Engineer: The target is a DNA repair protein from Spiroplasma.

Target sequence: MKVIFHIDMNSFFASCHQVANPHLQGKPLVVANSSRRAVVTTANYEARQLGINSSMPLYKAKEICHHLEIVKQDFDLYVDFAQKLFDFNW

Starting nanobody, numbered sequentially: QVQLVESGGGLVQVGGSLRLSCVVSGSVKVVLMGGWYRQAPGKRREMVADIFVDGQINYAGSVKGRFTISRDNAKKTSYLQMNNVKPEDTGVYYCRLIFRGLYWGQGTQVTVSS

Analyst: All structures and binding changes here are computed predictions, with nothing measured at the bench.

Engineer: The first step makes F52D and D54F in the binder's CDR2. What happens?

Analyst: The pair is predicted to improve binding and becomes the baseline. The starting design has no reliable placement on the target. Now binder Asp52 rests against target Met9, while Phe54 nestles among target Ile7, Asp8, Met9, Phe12 and Phe86. That mostly hydrophobic patch plausibly suits a ring better than a carboxylate, though the edits' shares can't be separated.

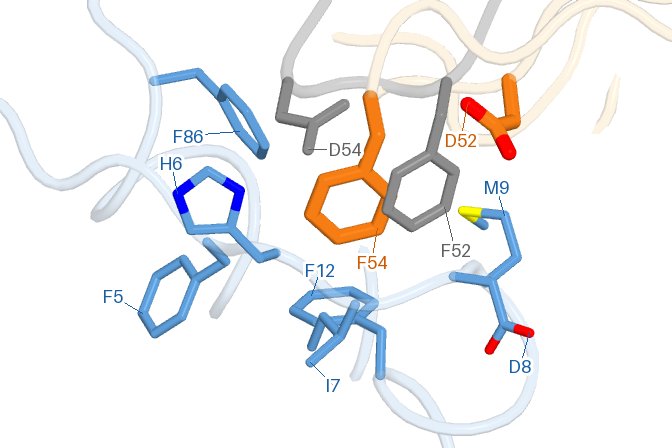
D54F and F52D near target Ile7, Asp8, Met9, Phe12 and Phe86, with old side chains gray, new ones orange and target residues blue. In every panel, a dashed line is a polar contact in that particular model; some don't hold up in repeat predictions, and the text doesn't count them.

Engineer: What about K29G in CDR1 with F99S in CDR3?

Analyst: This design is predicted to bind better, so both edits carry forward. Gly29 gives up the lysine's contact with target Gln83 but keeps its backbone hydrogen bond to target Trp90. Ser99 only grazes target Phe75 and Val79, where the phenylalanine leaned on Val79. Binder Val28 and Val30 gain backbone hydrogen bonds to target Trp90 and Asn89 respectively, and binder Gln56 reaches target Asp8. Shedding bulk may let the loops settle closer.

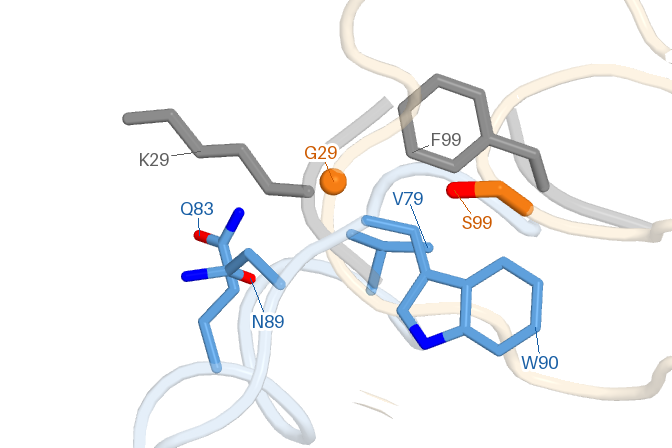
K29G and F99S with target Val79, Gln83, Asn89 and Trp90.

Engineer: How do S27E and F54H fare?

Analyst: They are predicted to be very damaging, and the binder no longer docks convincingly. Ser27 in CDR1 had hydrogen-bonded to the backbone of target Trp90. Glutamate may disturb that, and the more polar histidine may suit Phe54's greasy patch poorly.

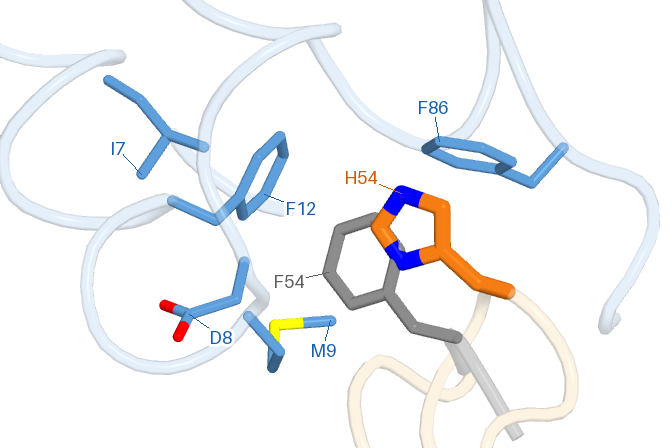
F54H with target Ile7, Asp8, Met9, Phe12 and Phe86.

Engineer: And L32F in CDR1 with V53Q in CDR2?

Analyst: The variant is predicted to bind far worse, with no dependable placement. In the baseline, binder Leu32 fits against target Met9, Phe75, Tyr78 and Val79, and binder Val53 against target Phe86. A ring could crowd the first site, or an amide could be too polar for the second.

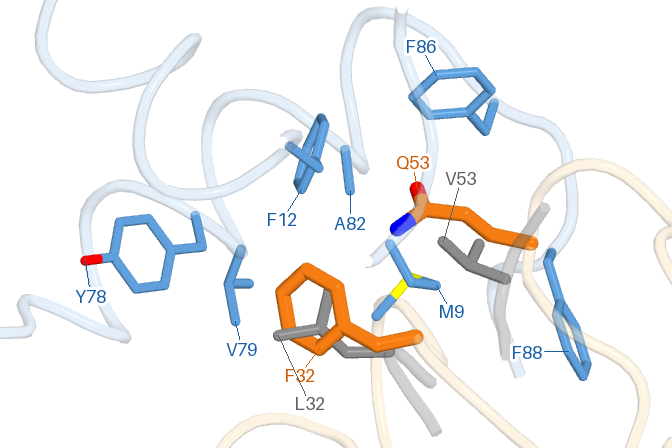
L32F and V53Q with target Met9, Phe12, Tyr78, Val79, Ala82, Phe86 and Phe88.

Engineer: Next come G26Y and V30A, both in CDR1.

Analyst: These are predicted to be tolerated, with no real gain, so the baseline stays. Gly26 brushed target Trp90, whereas Tyr26 finds no lasting partner. Ala30 keeps the valine's contacts with target Ala82 and Gln83, adds Val79, and moves its backbone hydrogen bond from target Asn89 to Gln83. Binder Val31 and Leu32 pick up target Phe88 and Phe13 respectively, while binder Gln56 loses Asp8. The exchanges seem to cancel out.

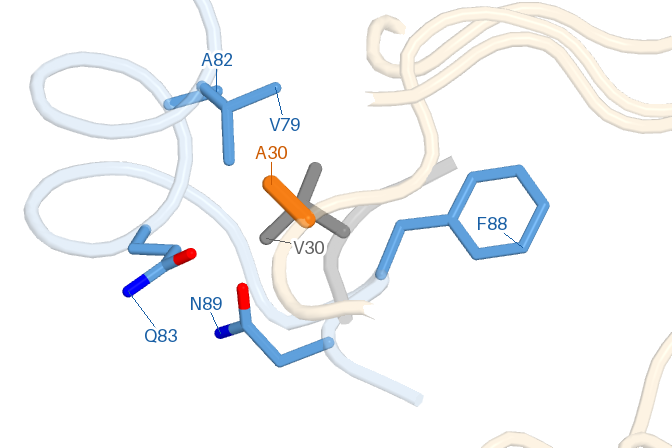
V30A with target Val79, Ala82, Gln83, Phe88 and Asn89.

Engineer: What do V28Y and V53E do?

Analyst: They are predicted to impair binding severely, leaving the docking uncertain. Binder Val28 had met target Trp90 through both close contact and a backbone hydrogen bond, which a bulky tyrosine might upset. Glu53 would bring a charge to where valine touched the nonpolar target Phe86. Either could be responsible.

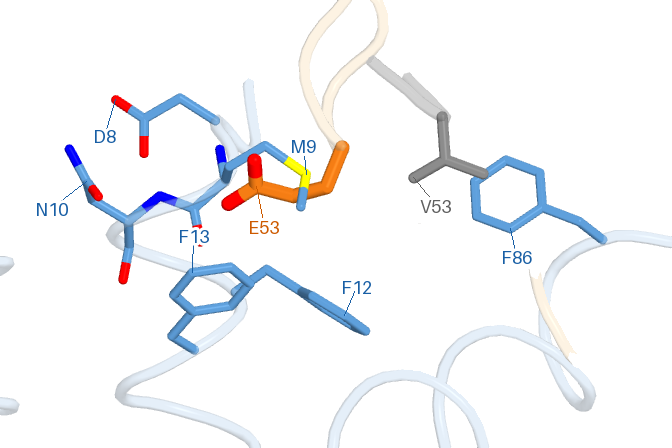
V53E, laid onto the earlier design's pose, with target Asp8, Met9, Asn10, Phe12, Phe13 and Phe86.

Engineer: Suppose we take V30I with R100Y in CDR3.

Analyst: That is predicted to be very harmful, and no credible complex emerges. Binder Arg100 had formed salt bridges with target Asp76 and Asp80, hydrogen-bonded to the Asp76 backbone and lain along Val79. Uncharged tyrosine cannot make salt bridges. Ile30 also adds bulk beside target Ala82 and Gln83, so the blame may be shared.

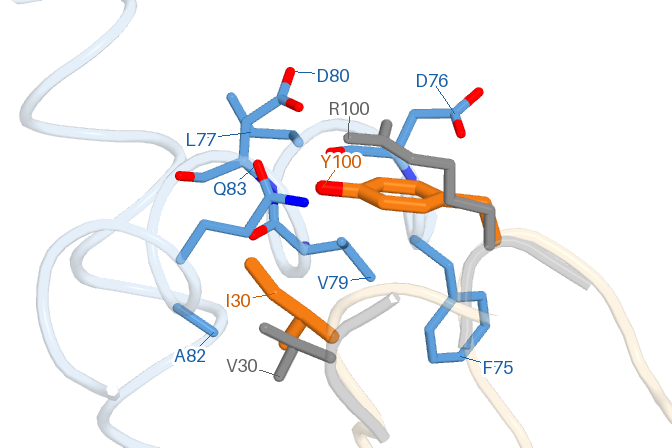
V30I and R100Y, laid onto the earlier design's pose, with target Phe75, Asp76, Val79, Asp80, Ala82 and Gln83.

Engineer: D52E and R100K both preserve charge. How do they compare?

Analyst: The design is predicted to bind worse. Glu52 still touches target Met9. Lys100 keeps the salt bridge to target Asp80 but loses both the bridge and the hydrogen bond to Asp76. Binder Phe54 gains target Leu85, but the binder's contacts with target Asp8 and its hydrogen bond to Asn89 go. Arginine's broad guanidinium group may span the two aspartates better than lysine's amine.

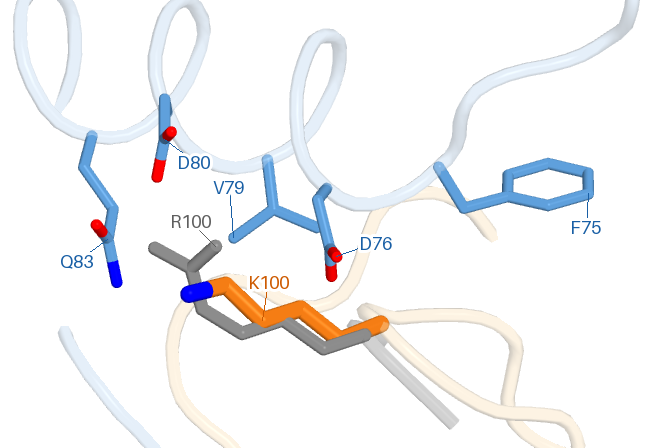
R100K with target Phe75, Asp76, Val79, Asp80 and Gln83.

Engineer: What about F54G on its own?

Analyst: It is predicted to impair binding greatly. Phenylalanine covered the target patch around Met9 and Phe12, while glycine merely skims target Phe5 and Phe86. Binder Arg100 also loses its hydrogen bond to target Asp76. New contacts with target Phe88 and Met9 don't compensate, which suggests the ring is an anchor.

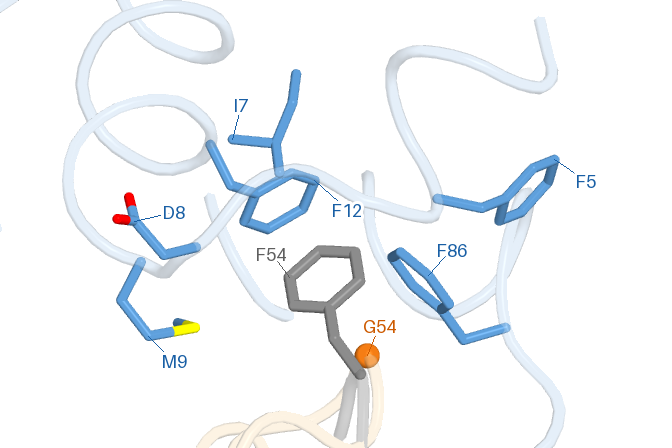
F54G with target Phe5, Ile7, Asp8, Met9, Phe12 and Phe86.

Engineer: And Q56S in CDR2 with S99R?

Analyst: Together they are predicted to be highly damaging. Ser56 loses the glutamine's contact with target Asp8. Arg99 sits more firmly on target Val79 than serine did, but neighbouring binder Arg100 loses its hydrogen bond to the target Asp76 backbone. A large residue at 99 may displace that neighbour, though this pair doesn't isolate the effect.

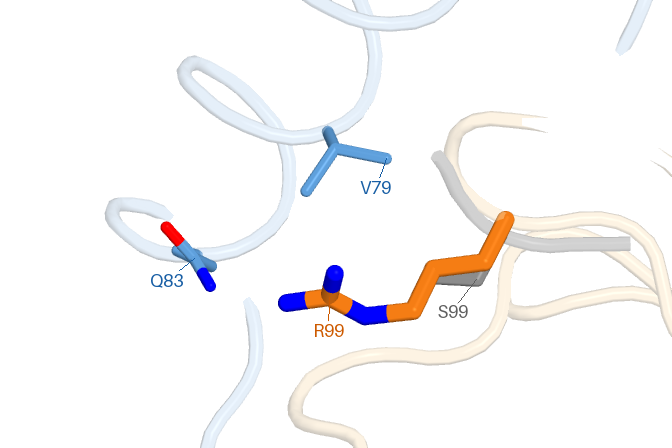
S99R with target Val79 and Gln83.

Engineer: How does G29A with F54L come out?

Analyst: It is predicted to bind much worse. Ala29 preserves the backbone hydrogen bond to target Trp90. Leu54 retains target Met9 and Phe86 but lets go of Ile7, Asp8 and Phe12, and binder Arg100 again loses its hydrogen bond. Leucine probably covers too little of the patch, although alanine may contribute.

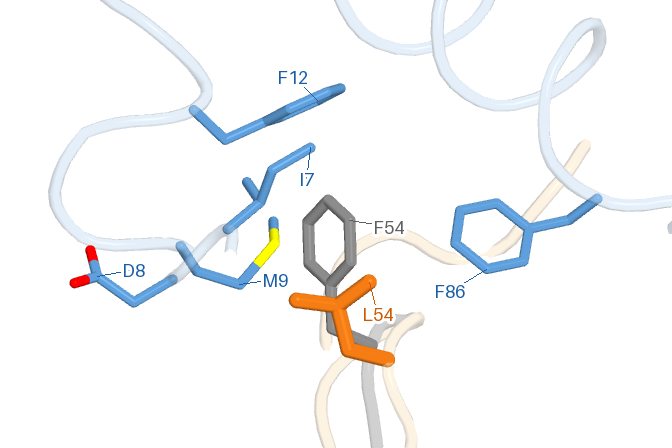
F54L with target Ile7, Asp8, Met9, Phe12 and Phe86.

Engineer: What does L32R do alone?

Analyst: It is predicted to be very harmful, and the binder has no trustworthy placement. Leucine sat among target Met9, Phe75, Tyr78 and Val79. Arginine would put a long, charged side chain into that hydrophobic cluster, probably at a steep cost in lost hydration.

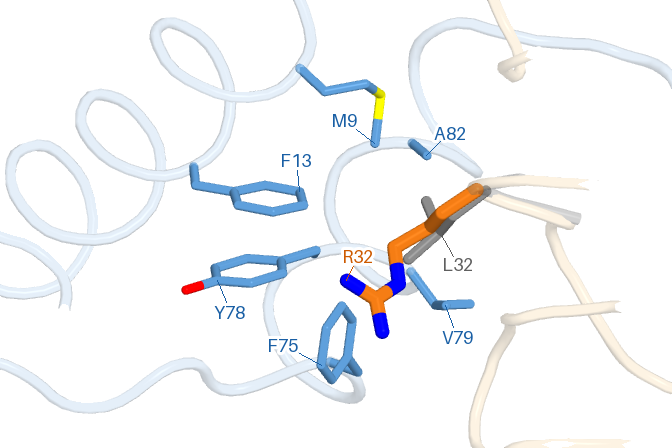
L32R, laid onto the earlier design's pose, with target Met9, Phe13, Phe75, Tyr78, Val79 and Ala82.

Engineer: And F54M?

Analyst: That edit is predicted to impair binding sharply. Methionine reaches target Ile7, Asp8, Met9 and Phe86 as the ring did, but misses Phe12. Binder Val31 gains a backbone hydrogen bond to target Phe88, while Val30 loses its bond to target Asn89. Hydrophobicity alone seems insufficient, and a flat ring meeting Phe12 may be what matters.

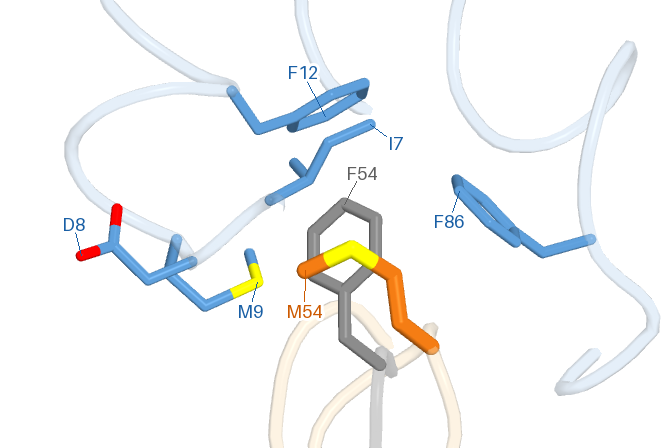
F54M with target Ile7, Asp8, Met9, Phe12 and Phe86.

Engineer: What follows from D52Y?

Analyst: The binder is predicted to bind far worse. Tyrosine touches target Met9 just as aspartate did, and binder Arg100 loses its hydrogen bond to target Asp76. The contacts don't explain so large a drop, though the ring's bulk may shift the binder.

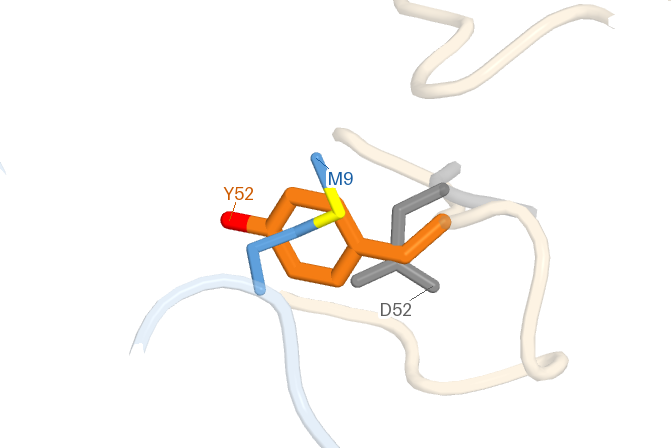
D52Y with target Met9.

Engineer: What about V53L with F54I?

Analyst: These are predicted to be severely damaging, with no clear docking left. Both stay hydrophobic, but leucine changes the shape offered to target Phe86, and isoleucine removes the ring from beside target Phe12. Losing that ring could be enough, given the earlier single edits at 54.

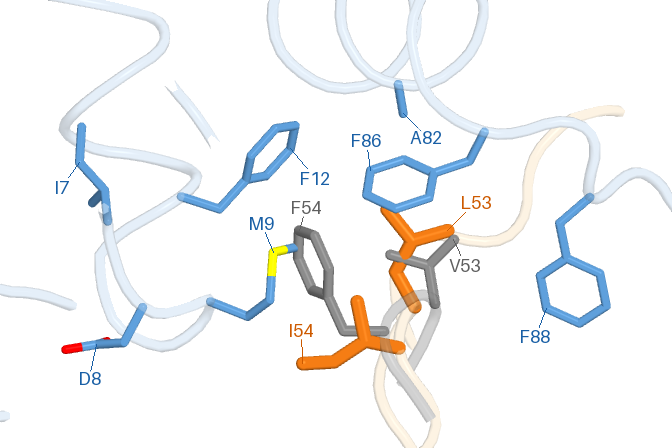
F54I and V53L with target Ile7, Asp8, Met9, Phe12, Ala82, Phe86 and Phe88.

Engineer: And D52T with R100H?

Analyst: The combination is predicted to be harmful. Thr52 keeps the contact with target Met9. His100 hydrogen-bonds to target Asp76 and touches Val79, but arginine's salt bridges are gone. Histidine is shorter and mostly neutral, a likely handicap here, though threonine's part is unknown.

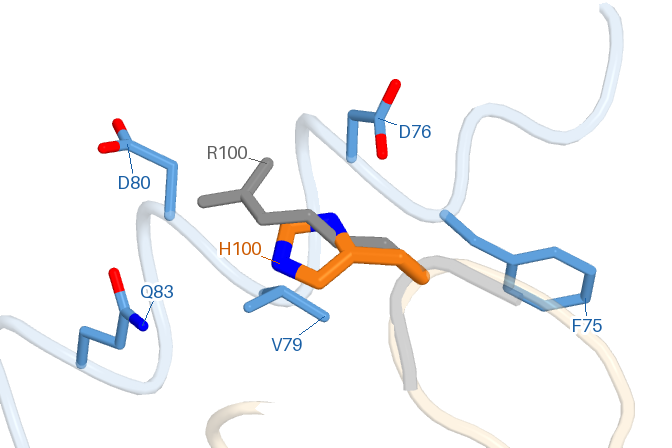
R100H with target Phe75, Asp76, Val79, Asp80 and Gln83.

Engineer: How does I98R in CDR3 fare?

Analyst: It is predicted to be advantageous and joins the baseline. Arginine lies against target Phe75, as isoleucine did. Binder Val53 gains target Met9, and binder Gln56 loses target Asp8. A positive charge can interact favorably with an aromatic ring, but the contacts alone don't establish the cause.

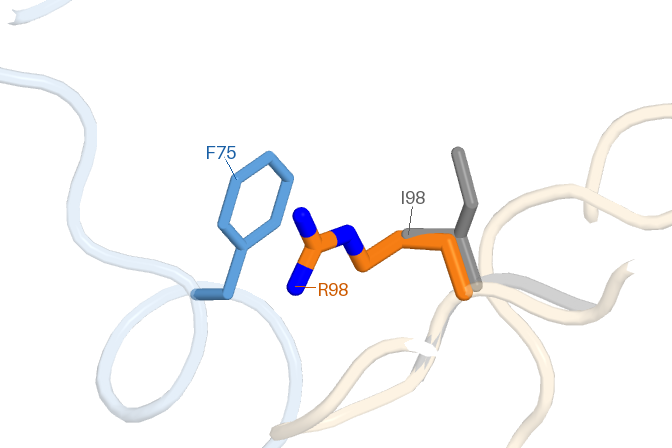
I98R with target Phe75.

Engineer: What about V31T in CDR1?

Analyst: The variant is predicted to bind much worse, and its placement becomes unreliable. Binder Val31 rested against target Trp90. Threonine has almost the same shape with a hydroxyl replacing a methyl, so polarity is the likely problem.

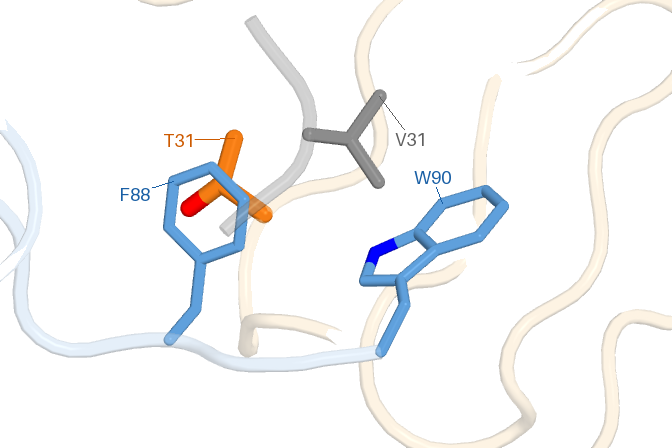
V31T, laid onto the earlier design's pose, with target Phe88 and Trp90.

Engineer: And M33F, also in CDR1?

Analyst: It is predicted to be harmless but no better, so it isn't kept. Methionine lightly touched target Met9, Phe13 and Phe75, while phenylalanine presses more closely on Met9 and Phe13. There appears to be room for a ring, without a net benefit.

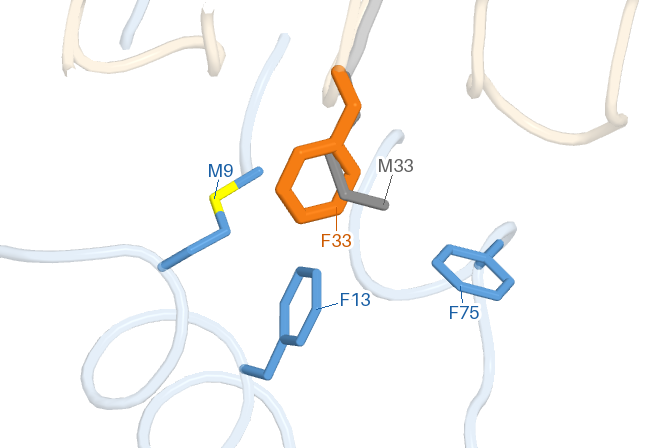
M33F with target Met9, Phe13 and Phe75.

Engineer: Which design is best overall?

Analyst: The baseline carrying K29G, F52D, D54F, I98R and F99S. It is predicted to bind far better than the start, with moderate confidence in the modelled interface.

Final sequence: QVQLVESGGGLVQVGGSLRLSCVVSGSVGVVLMGGWYRQAPGKRREMVADIDVFGQINYAGSVKGRFTISRDNAKKTSYLQMNNVKPEDTGVYYCRLRSRGLYWGQGTQVTVSS

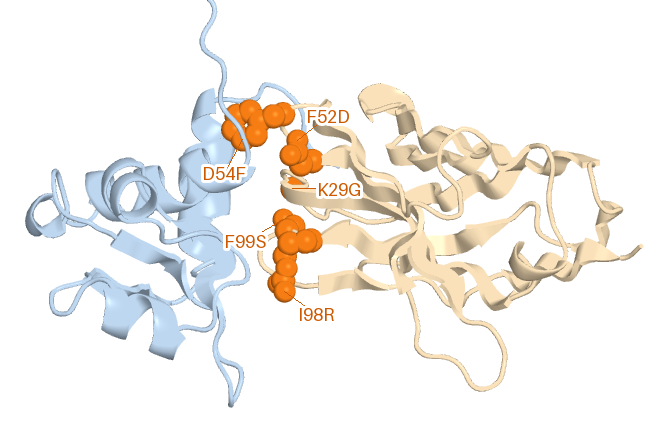
The final complex, with the target pale blue, the binder pale orange and side chains that differ from the start as orange spheres.

Engineer: So what does this target want from a binder?

Analyst: The predictions favor hydrophobic side chains of the right shape, with charge in specific places. Binder Phe54 covers the target patch around Met9, Phe12 and Phe86, supported by Val53, and binder Leu32 meets target Phe75, Tyr78 and Val79. The backbone of binder residues 28 to 30 hydrogen-bonds to target Asn89 and Trp90, and binder Val31 and several framework residues surround that tryptophan. In CDR3, arginine is favored at 98, against target Phe75, and at 100, bridging target Asp76 and Asp80, although the evidence for 100 comes from paired edits.

The predictions also lean toward Asp52 and small residues at binder positions 29 and 99. They argue against replacing Phe54, even with another hydrophobic residue, and against charge at 32, polarity at 31 or a bulky ring at 52.